Side-chain changes in a nanobody directed at an Arthrobacter protein

The target is a DNA primase/nucleoside triphosphatase C-terminal domain-containing protein from an unclassified Arthrobacter.

Target sequence, possibly a single domain: MSAPNHRQFLSECLERVPAKQPGLSDDELYGLYLSWCLLNARKPGPIASLWAAVRQEGYLQQHRGGRTEWPDLCMTGPAAVDYILASRPSLL

Starting nanobody, numbered sequentially along the chain: QLQLVESGGGLVQAGGSMRLSCAASGSISNRVTGWHRQAPGKQRELVAAITGDRSAYDDSVKGRFTISRDNTKNTVYLQMNSLKVEDTAVYYCARFYGVRAEDDYWGQGTQVTVSS

Structure prediction before any mutation:
Amino acid sequence: MSAPNHRQFLSECLERVPAKQPGLSDDELYGLYLSWCLLNARKPGPIASLWAAVRQEGYLQQHRGGRTEWPDLCMTGPAAVDYILASRPSLL
Amino acid sequence: QLQLVESGGGLVQAGGSMRLSCAASGSISNRVTGWHRQAPGKQRELVAAITGDRSAYDDSVKGRFTISRDNTKNTVYLQMNSLKVEDTAVYYCARFYGVRAEDDYWGQGTQVTVSS
């Protein structure tokens, strides 16, 4: 349940890229995970299980001000499009 | 390194059509690519985004603009129909890495001017 869902999420919604600043934040990863769950009609698993799955992948990890960032990740896929549009409303 | 090169901008009369292209130096497959625009004196606004089979649009352009892609050419297109003077802006292609604007990689922009 948790491991297969998390692997599918990671494979569908994240891609490795050359490291950049700022890196993706934990908040962005969690929001993306929730978007993926909604799109696929799945209940989110425990947040600790998500972080365990993310740590297993060996992504580049940085800590800044007590927050974890992921410089070599970018969002991909339909859940990312939905999340990006929901997060960037028009200012006009 | 990723490069995004916009083309297709220019001058067009209101009611007309124009197609913008964004050529990427790498694969665009499931990556989130899209368009922002910035009109004089205004902030940049999201216009459209595409990944895979999924596309999404700002309400101000729905029904008039269509985003599409050609993976064999690593190119994303913005077809703009029924253009209005208020569509006048610099149009930027972007690769969206996350939800924050500072996460994005931006092209140089191409001017679109719609005359009445």

All structures, and the direction of every shift in binding, come from computation and have not been checked by experiment.

Binding with Y57S is predicted to improve, and this variant becomes the working design. In the binder's CDR2, tyrosine and serine alike only graze target Leu85. Binder Arg54 gains packing against target Asp82 and binder Arg100 loses it against target Glu28, but the contacts do not clearly explain the gain.

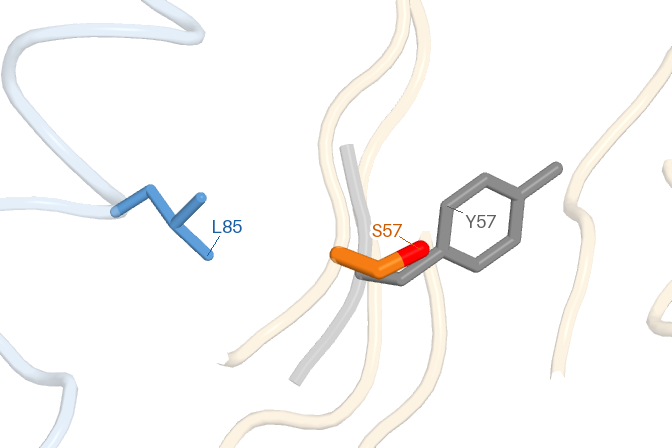
Y57S beside target Leu85, with the old side chain gray, the new one orange and target residues blue. Here and below, any dashes link polar atoms that lie close in one sampled model; the text counts only contacts that most of the models share.

Put simply, R100Y with D103R makes the binder stick more tightly in the model, and both CDR3 changes are kept. Tyr100 rests against target Glu28, giving up arginine's salt bridge there and its contacts with target Pro22 and Gly23. Arg103 replaces an acid lying near Glu28, packs against Pro22 and Gly23, and hydrogen bonds with target Lys20, Pro22 and Leu73. Its gains may offset the losses at position 100, but neither change can be credited alone.

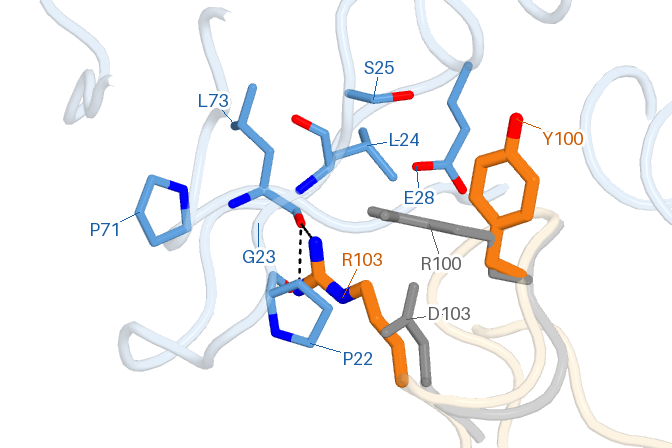
R100Y and D103R with target Pro22, Gly23, Glu28, Pro71 and Leu73.

The pairing of R31G and R54Q counts as a large predicted loss. In CDR1, Gly31 trades arginine's packing and salt bridge with target Glu15 for a backbone hydrogen bond to target Thr76. In CDR2, Gln54 still meets target Pro78 but loses the salt bridge to Asp82. Removing two charge pairs at once may be costly, as may glycine's flexibility; this step cannot separate them.

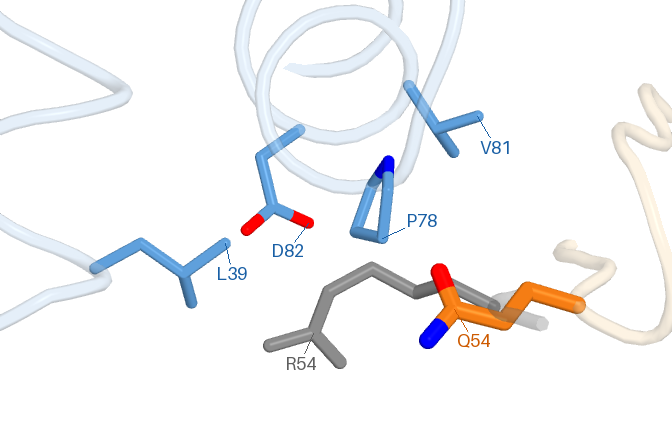
R54Q with target Pro78, Val81 and Asp82.

The computed binding outcome for D58Y with Y97N, relative to the working design, is a loss. Tyr58 in CDR2 reaches target Ser90. Asn97 in CDR3 keeps the backbone hydrogen bond with target Met75 and the contact with Cys74, but leaves Val17. A polar amide may suit this nonpolar patch poorly, although D58Y could also be responsible.

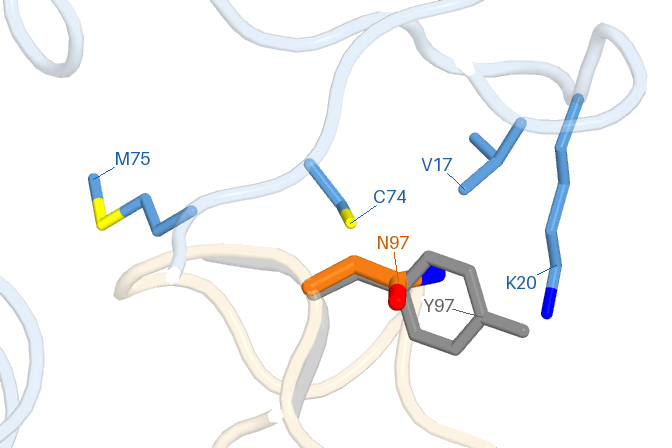
Y97N with target Val17, Lys20, Cys74 and Met75.

As for R54F, the binder is expected to bind about as well as before, so Arg54 stays. Phenylalanine forfeits the salt bridge to target Asp82 but lies across target Pro78, Val81 and Asp82. Broader packing on this helix plausibly compensates for the missing charge.

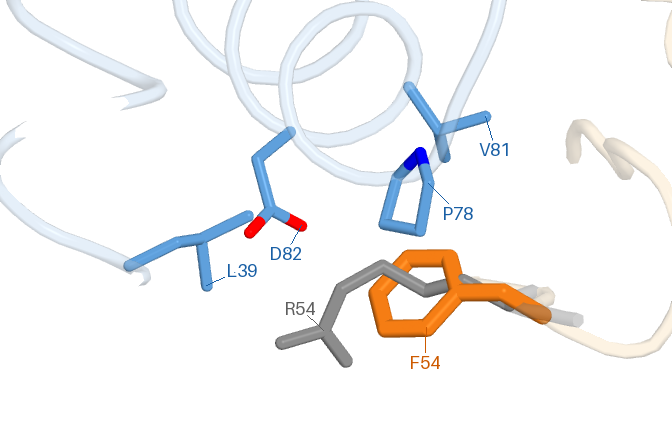
R54F with target Pro78, Val81 and Asp82.

If the binder acquires V32H, the modelled complex is far less stable. Val32 in CDR1 nestles against target Thr76, Val81 and Ile84, whereas histidine retains only Thr76, adding a hydrogen bond to it. Binder Asn30 and Arg31 also lose their bonds to target Gly77 and Glu15. A larger, polar ring appears to fit this hydrophobic site badly and disturb the loop.

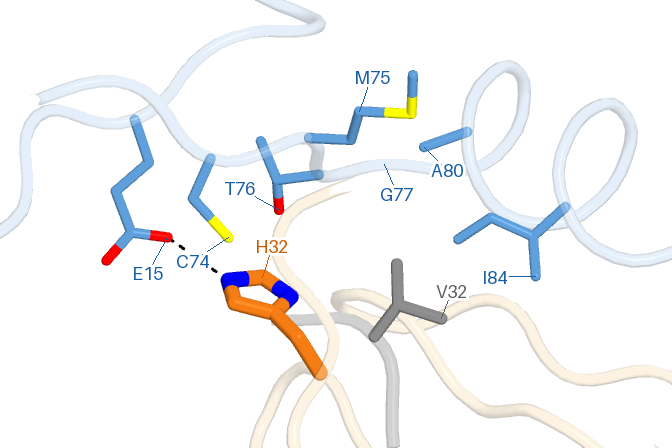
V32H with target Glu15, Thr76, Gly77 and Ile84.

Binding with V99P is predicted to worsen sharply. The backbone of Val99 in CDR3 hydrogen bonds to target Glu28 and Arg88. Proline keeps only the Arg88 bond and exchanges packing against target Ser87 for Met75. Its lack of an amide hydrogen is the likely cause, perhaps compounded by its rigid ring.

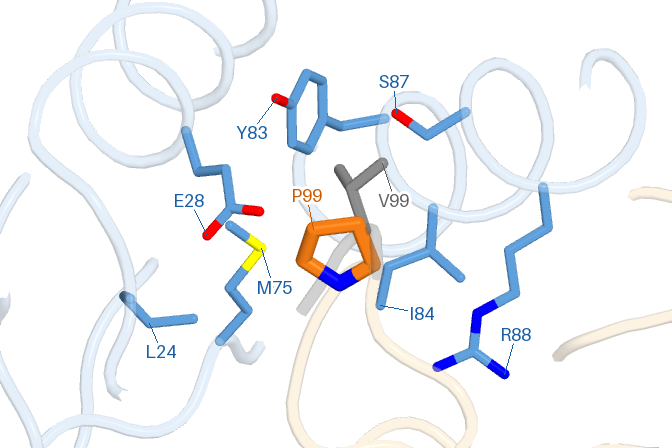
V99P with target Glu28, Met75, Tyr83, Ser87 and Arg88.

In short, T51S tightens predicted binding, and it joins the working design. Thr51 in CDR2 touches target Gly77, Pro78 and Val81, while serine touches only Gly77 and hydrogen bonds to its backbone. Dropping the methyl group may let the hydroxyl settle more favorably, though threonine makes this bond in some models too.

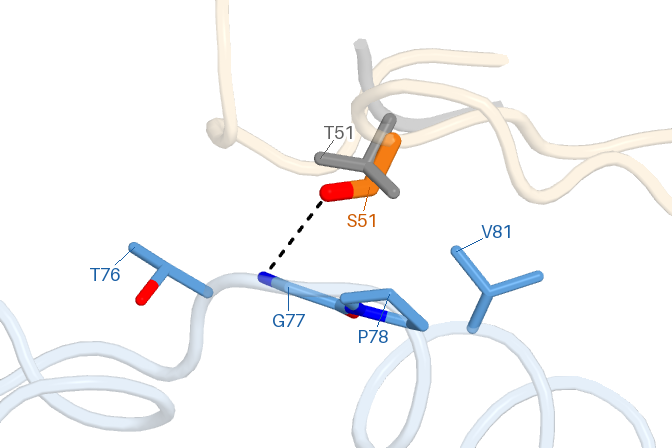
T51S with target Thr76, Gly77, Pro78 and Val81.

R54K is best described as neutral for predicted binding and is not adopted. Lysine reproduces arginine's packing against target Pro78 and Val81 and its salt bridge with Asp82, suggesting that either long, positive side chain serves.

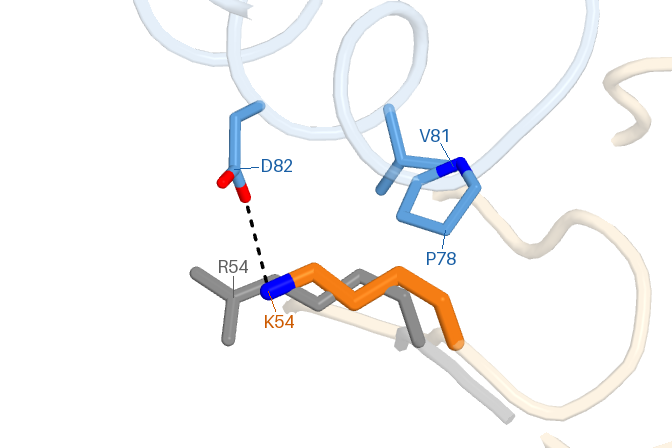
R54K with target Pro78, Val81 and Asp82.

Compared with the working design, the computed outcome for G98R is a loss of binding. Arginine at this CDR3 position contacts target Pro22, Gly23 and Leu24 and forms a salt bridge with Glu28, but glycine's backbone hydrogen bond to target Arg88 disappears. Binder Leu46 loses Arg88 as well. Making room for a side chain seems to cost more than the new contacts return.

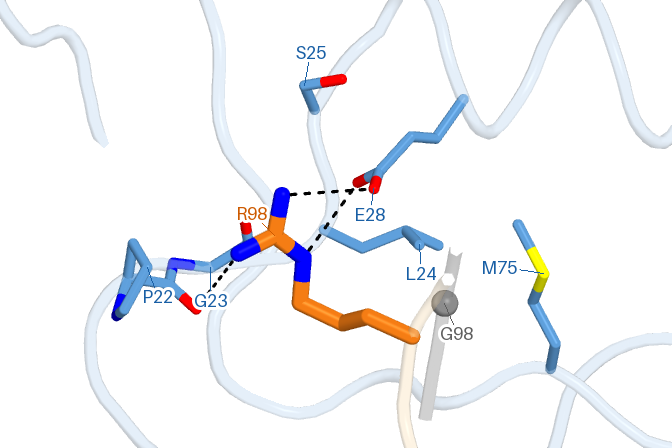
G98R with target Pro22, Gly23, Leu24 and Glu28.

As for R31N, modelled binding ends up about where it was, and Arg31 remains. Asparagine abandons the salt bridge with target Glu15 and scarcely reaches that residue. Binder Arg95 pairs with Glu15 instead, which may cover the loss.

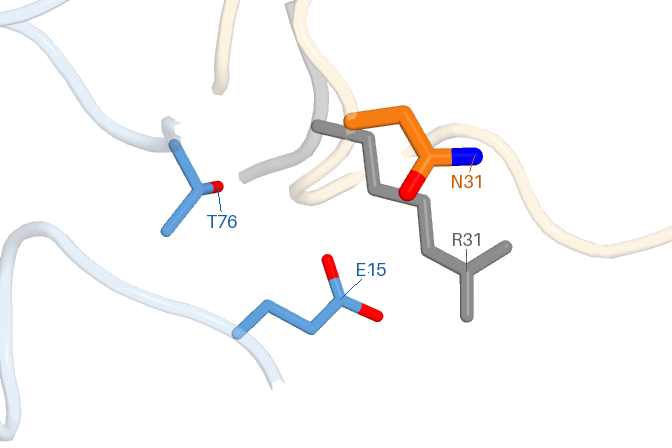
R31N with target Glu15 and Thr76.

Should the binder acquire I50V, the complex is expected to be about as stable as before, and the change is set aside. Both side chains at this CDR2 position merely brush target Val81, so trimming a methyl group probably matters little.

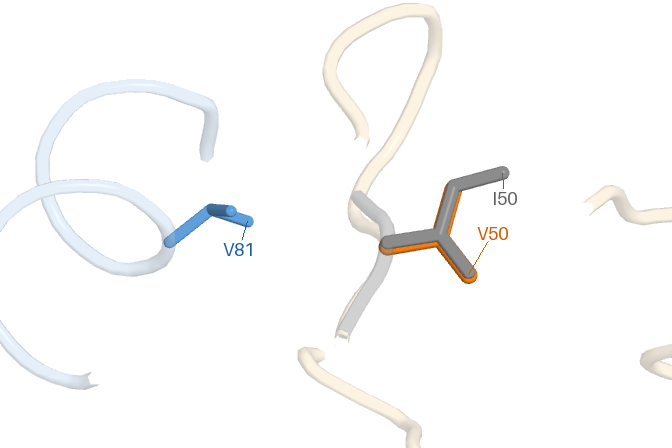
I50V beside target Val81.

Binding with A49Y worsens greatly in the prediction. Ala49 in CDR2 lies just within reach of target Val81 and Leu85. Tyrosine presses against Val81, but binder Arg54 loses that residue, binder Leu46 loses target Arg88, and binder Asn30 switches its hydrogen bond from target Gly77 to Thr76. The ring probably crowds a space suited to something small.

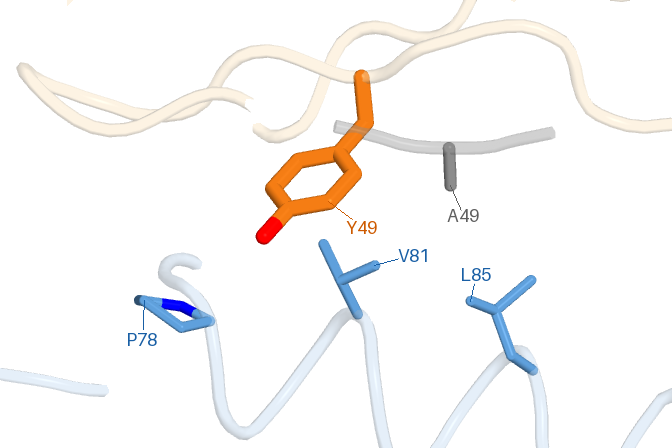
A49Y with target Pro78, Val81 and Leu85.

Put simply, G98N loosens the binder's predicted hold on the target. Asparagine leans on target Glu28 but, like arginine here, sacrifices the backbone bond to Arg88, while binder Leu46 and Ala56 again lose target Arg88 and Leu85. Similar damage from two dissimilar side chains suggests that the loop needs glycine's small size or flexibility.

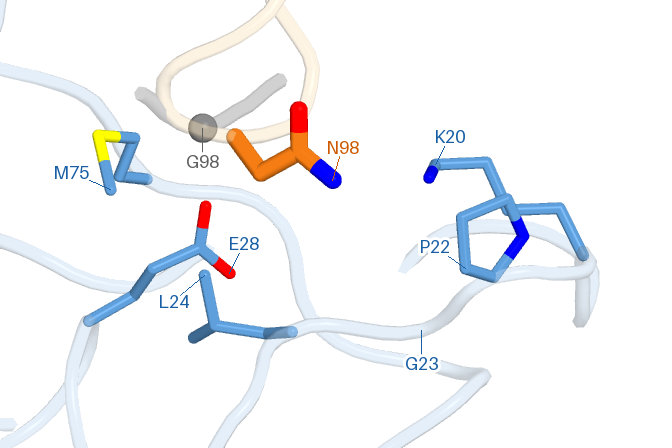
G98N with target Pro22, Gly23, Leu24 and Glu28.

V32Y with R103L amounts to a large loss in computed binding. Tyr32 keeps target Ile84 and engages Met75 but leaves Thr76 and Val81. Leu103 loses all of arginine's hydrogen bonds and finds no lasting partner, and the whole binder shifts on the target. Excess bulk at position 32 would agree with V32H, although either change could contribute.

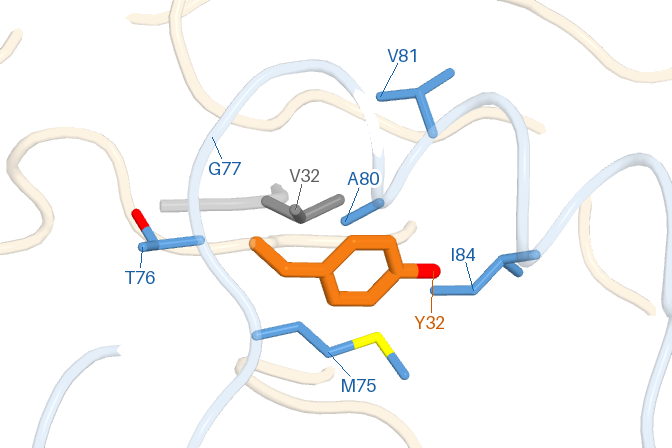
V32Y with target Met75, Thr76, Val81 and Ile84.

For D104A, the predicted binding outcome against the working design is a loss. Alanine removes a salt bridge from CDR3 to target Arg88, which also loses its contacts with binder Gly98 and Leu46. Binder Asp58 pairs with Arg88 instead, apparently without making up the difference. Asp104 may therefore hold this arginine in place for its other partners.

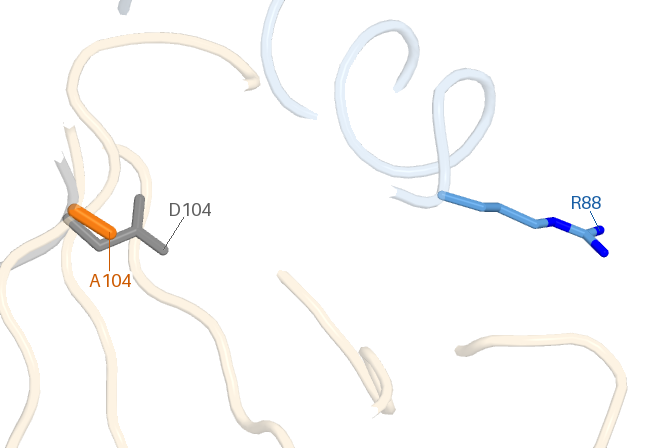
D104A beside target Arg88.

As for Y100R with R103D, the binder is predicted to bind about as well as before, so Tyr100 and Arg103 stay. Arg100 regains the salt bridge with target Glu28 and the contacts with Pro22 and Gly23, while binder Asp103 again sits near Glu28's like charge. Since this reverses an earlier gain without clear penalty, that advantage may be modest or depend on the surrounding sequence.

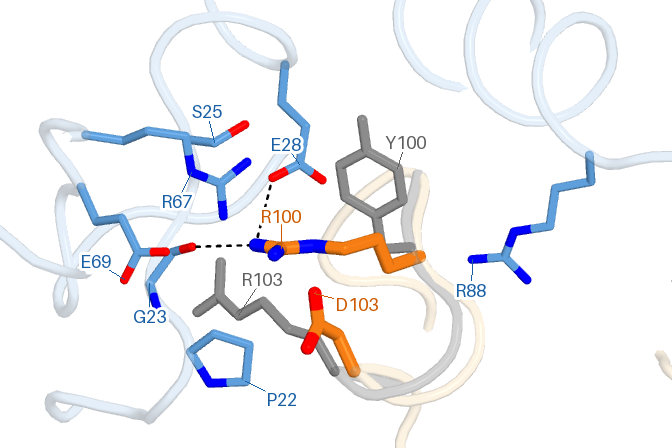
Y100R and R103D with target Pro22, Gly23, Glu28 and Arg67.

Once the binder acquires Y97L, the modelled complex is more stable, and the change is kept. Leucine leaves target Val17 but preserves the Cys74 packing and Met75 backbone bond, as asparagine did, so its hydrophobic character may be what helps. Framework residues His36 and Arg44 newly engage target Arg88 and Leu91, respectively, suggesting that some benefit arises away from the changed site.

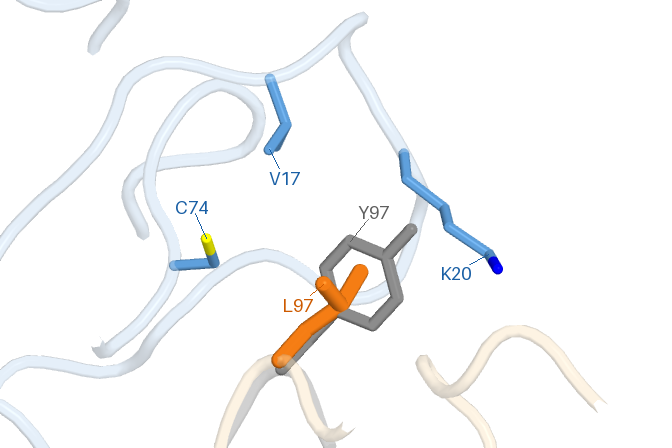
Y97L with target Val17, Lys20 and Cys74.

The best design overall carries T51S, Y57S, Y97L, R100Y and D103R. It is predicted to bind far better than the starting nanobody, with a confidently modelled interface.

Final sequence: QLQLVESGGGLVQAGGSMRLSCAASGSISNRVTGWHRQAPGKQRELVAAISGDRSASDDSVKGRFTISRDNTKNTVYLQMNSLKVEDTAVYYCARFLGVYAERDYWGQGTQVTVSS

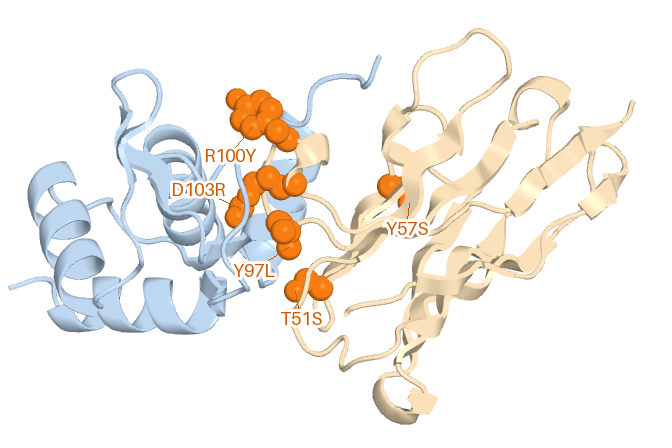
The final complex, with the target pale blue, the binder pale orange and side chains that differ from the start as orange spheres.

The predictions favor a binder that covers the target's hydrophobic helix face at Val81, Ile84 and Leu85 without crowding it. On the binder, this means a compact nonpolar valine at 32, a small residue at 49, and serines at 51 and 57. In CDR3 they favor leucine at 97 against target Cys74, glycine at 98, a free backbone amide at 99, and an acid at 104 to pair with target Arg88.

Binder positions 31, 50 and 54 tolerate the single changes tried, and the pair at 100 and 103 works with an arginine at either site reaching target Pro22 and Gly23. The predictions disfavor rings at binder positions 32 and 49, side chains at 98, proline at 99, loss of the charge at 104, and the combination of R31G with R54Q. Added contacts appear to be worth little when they displace the binder's backbone hydrogen bonds to the target.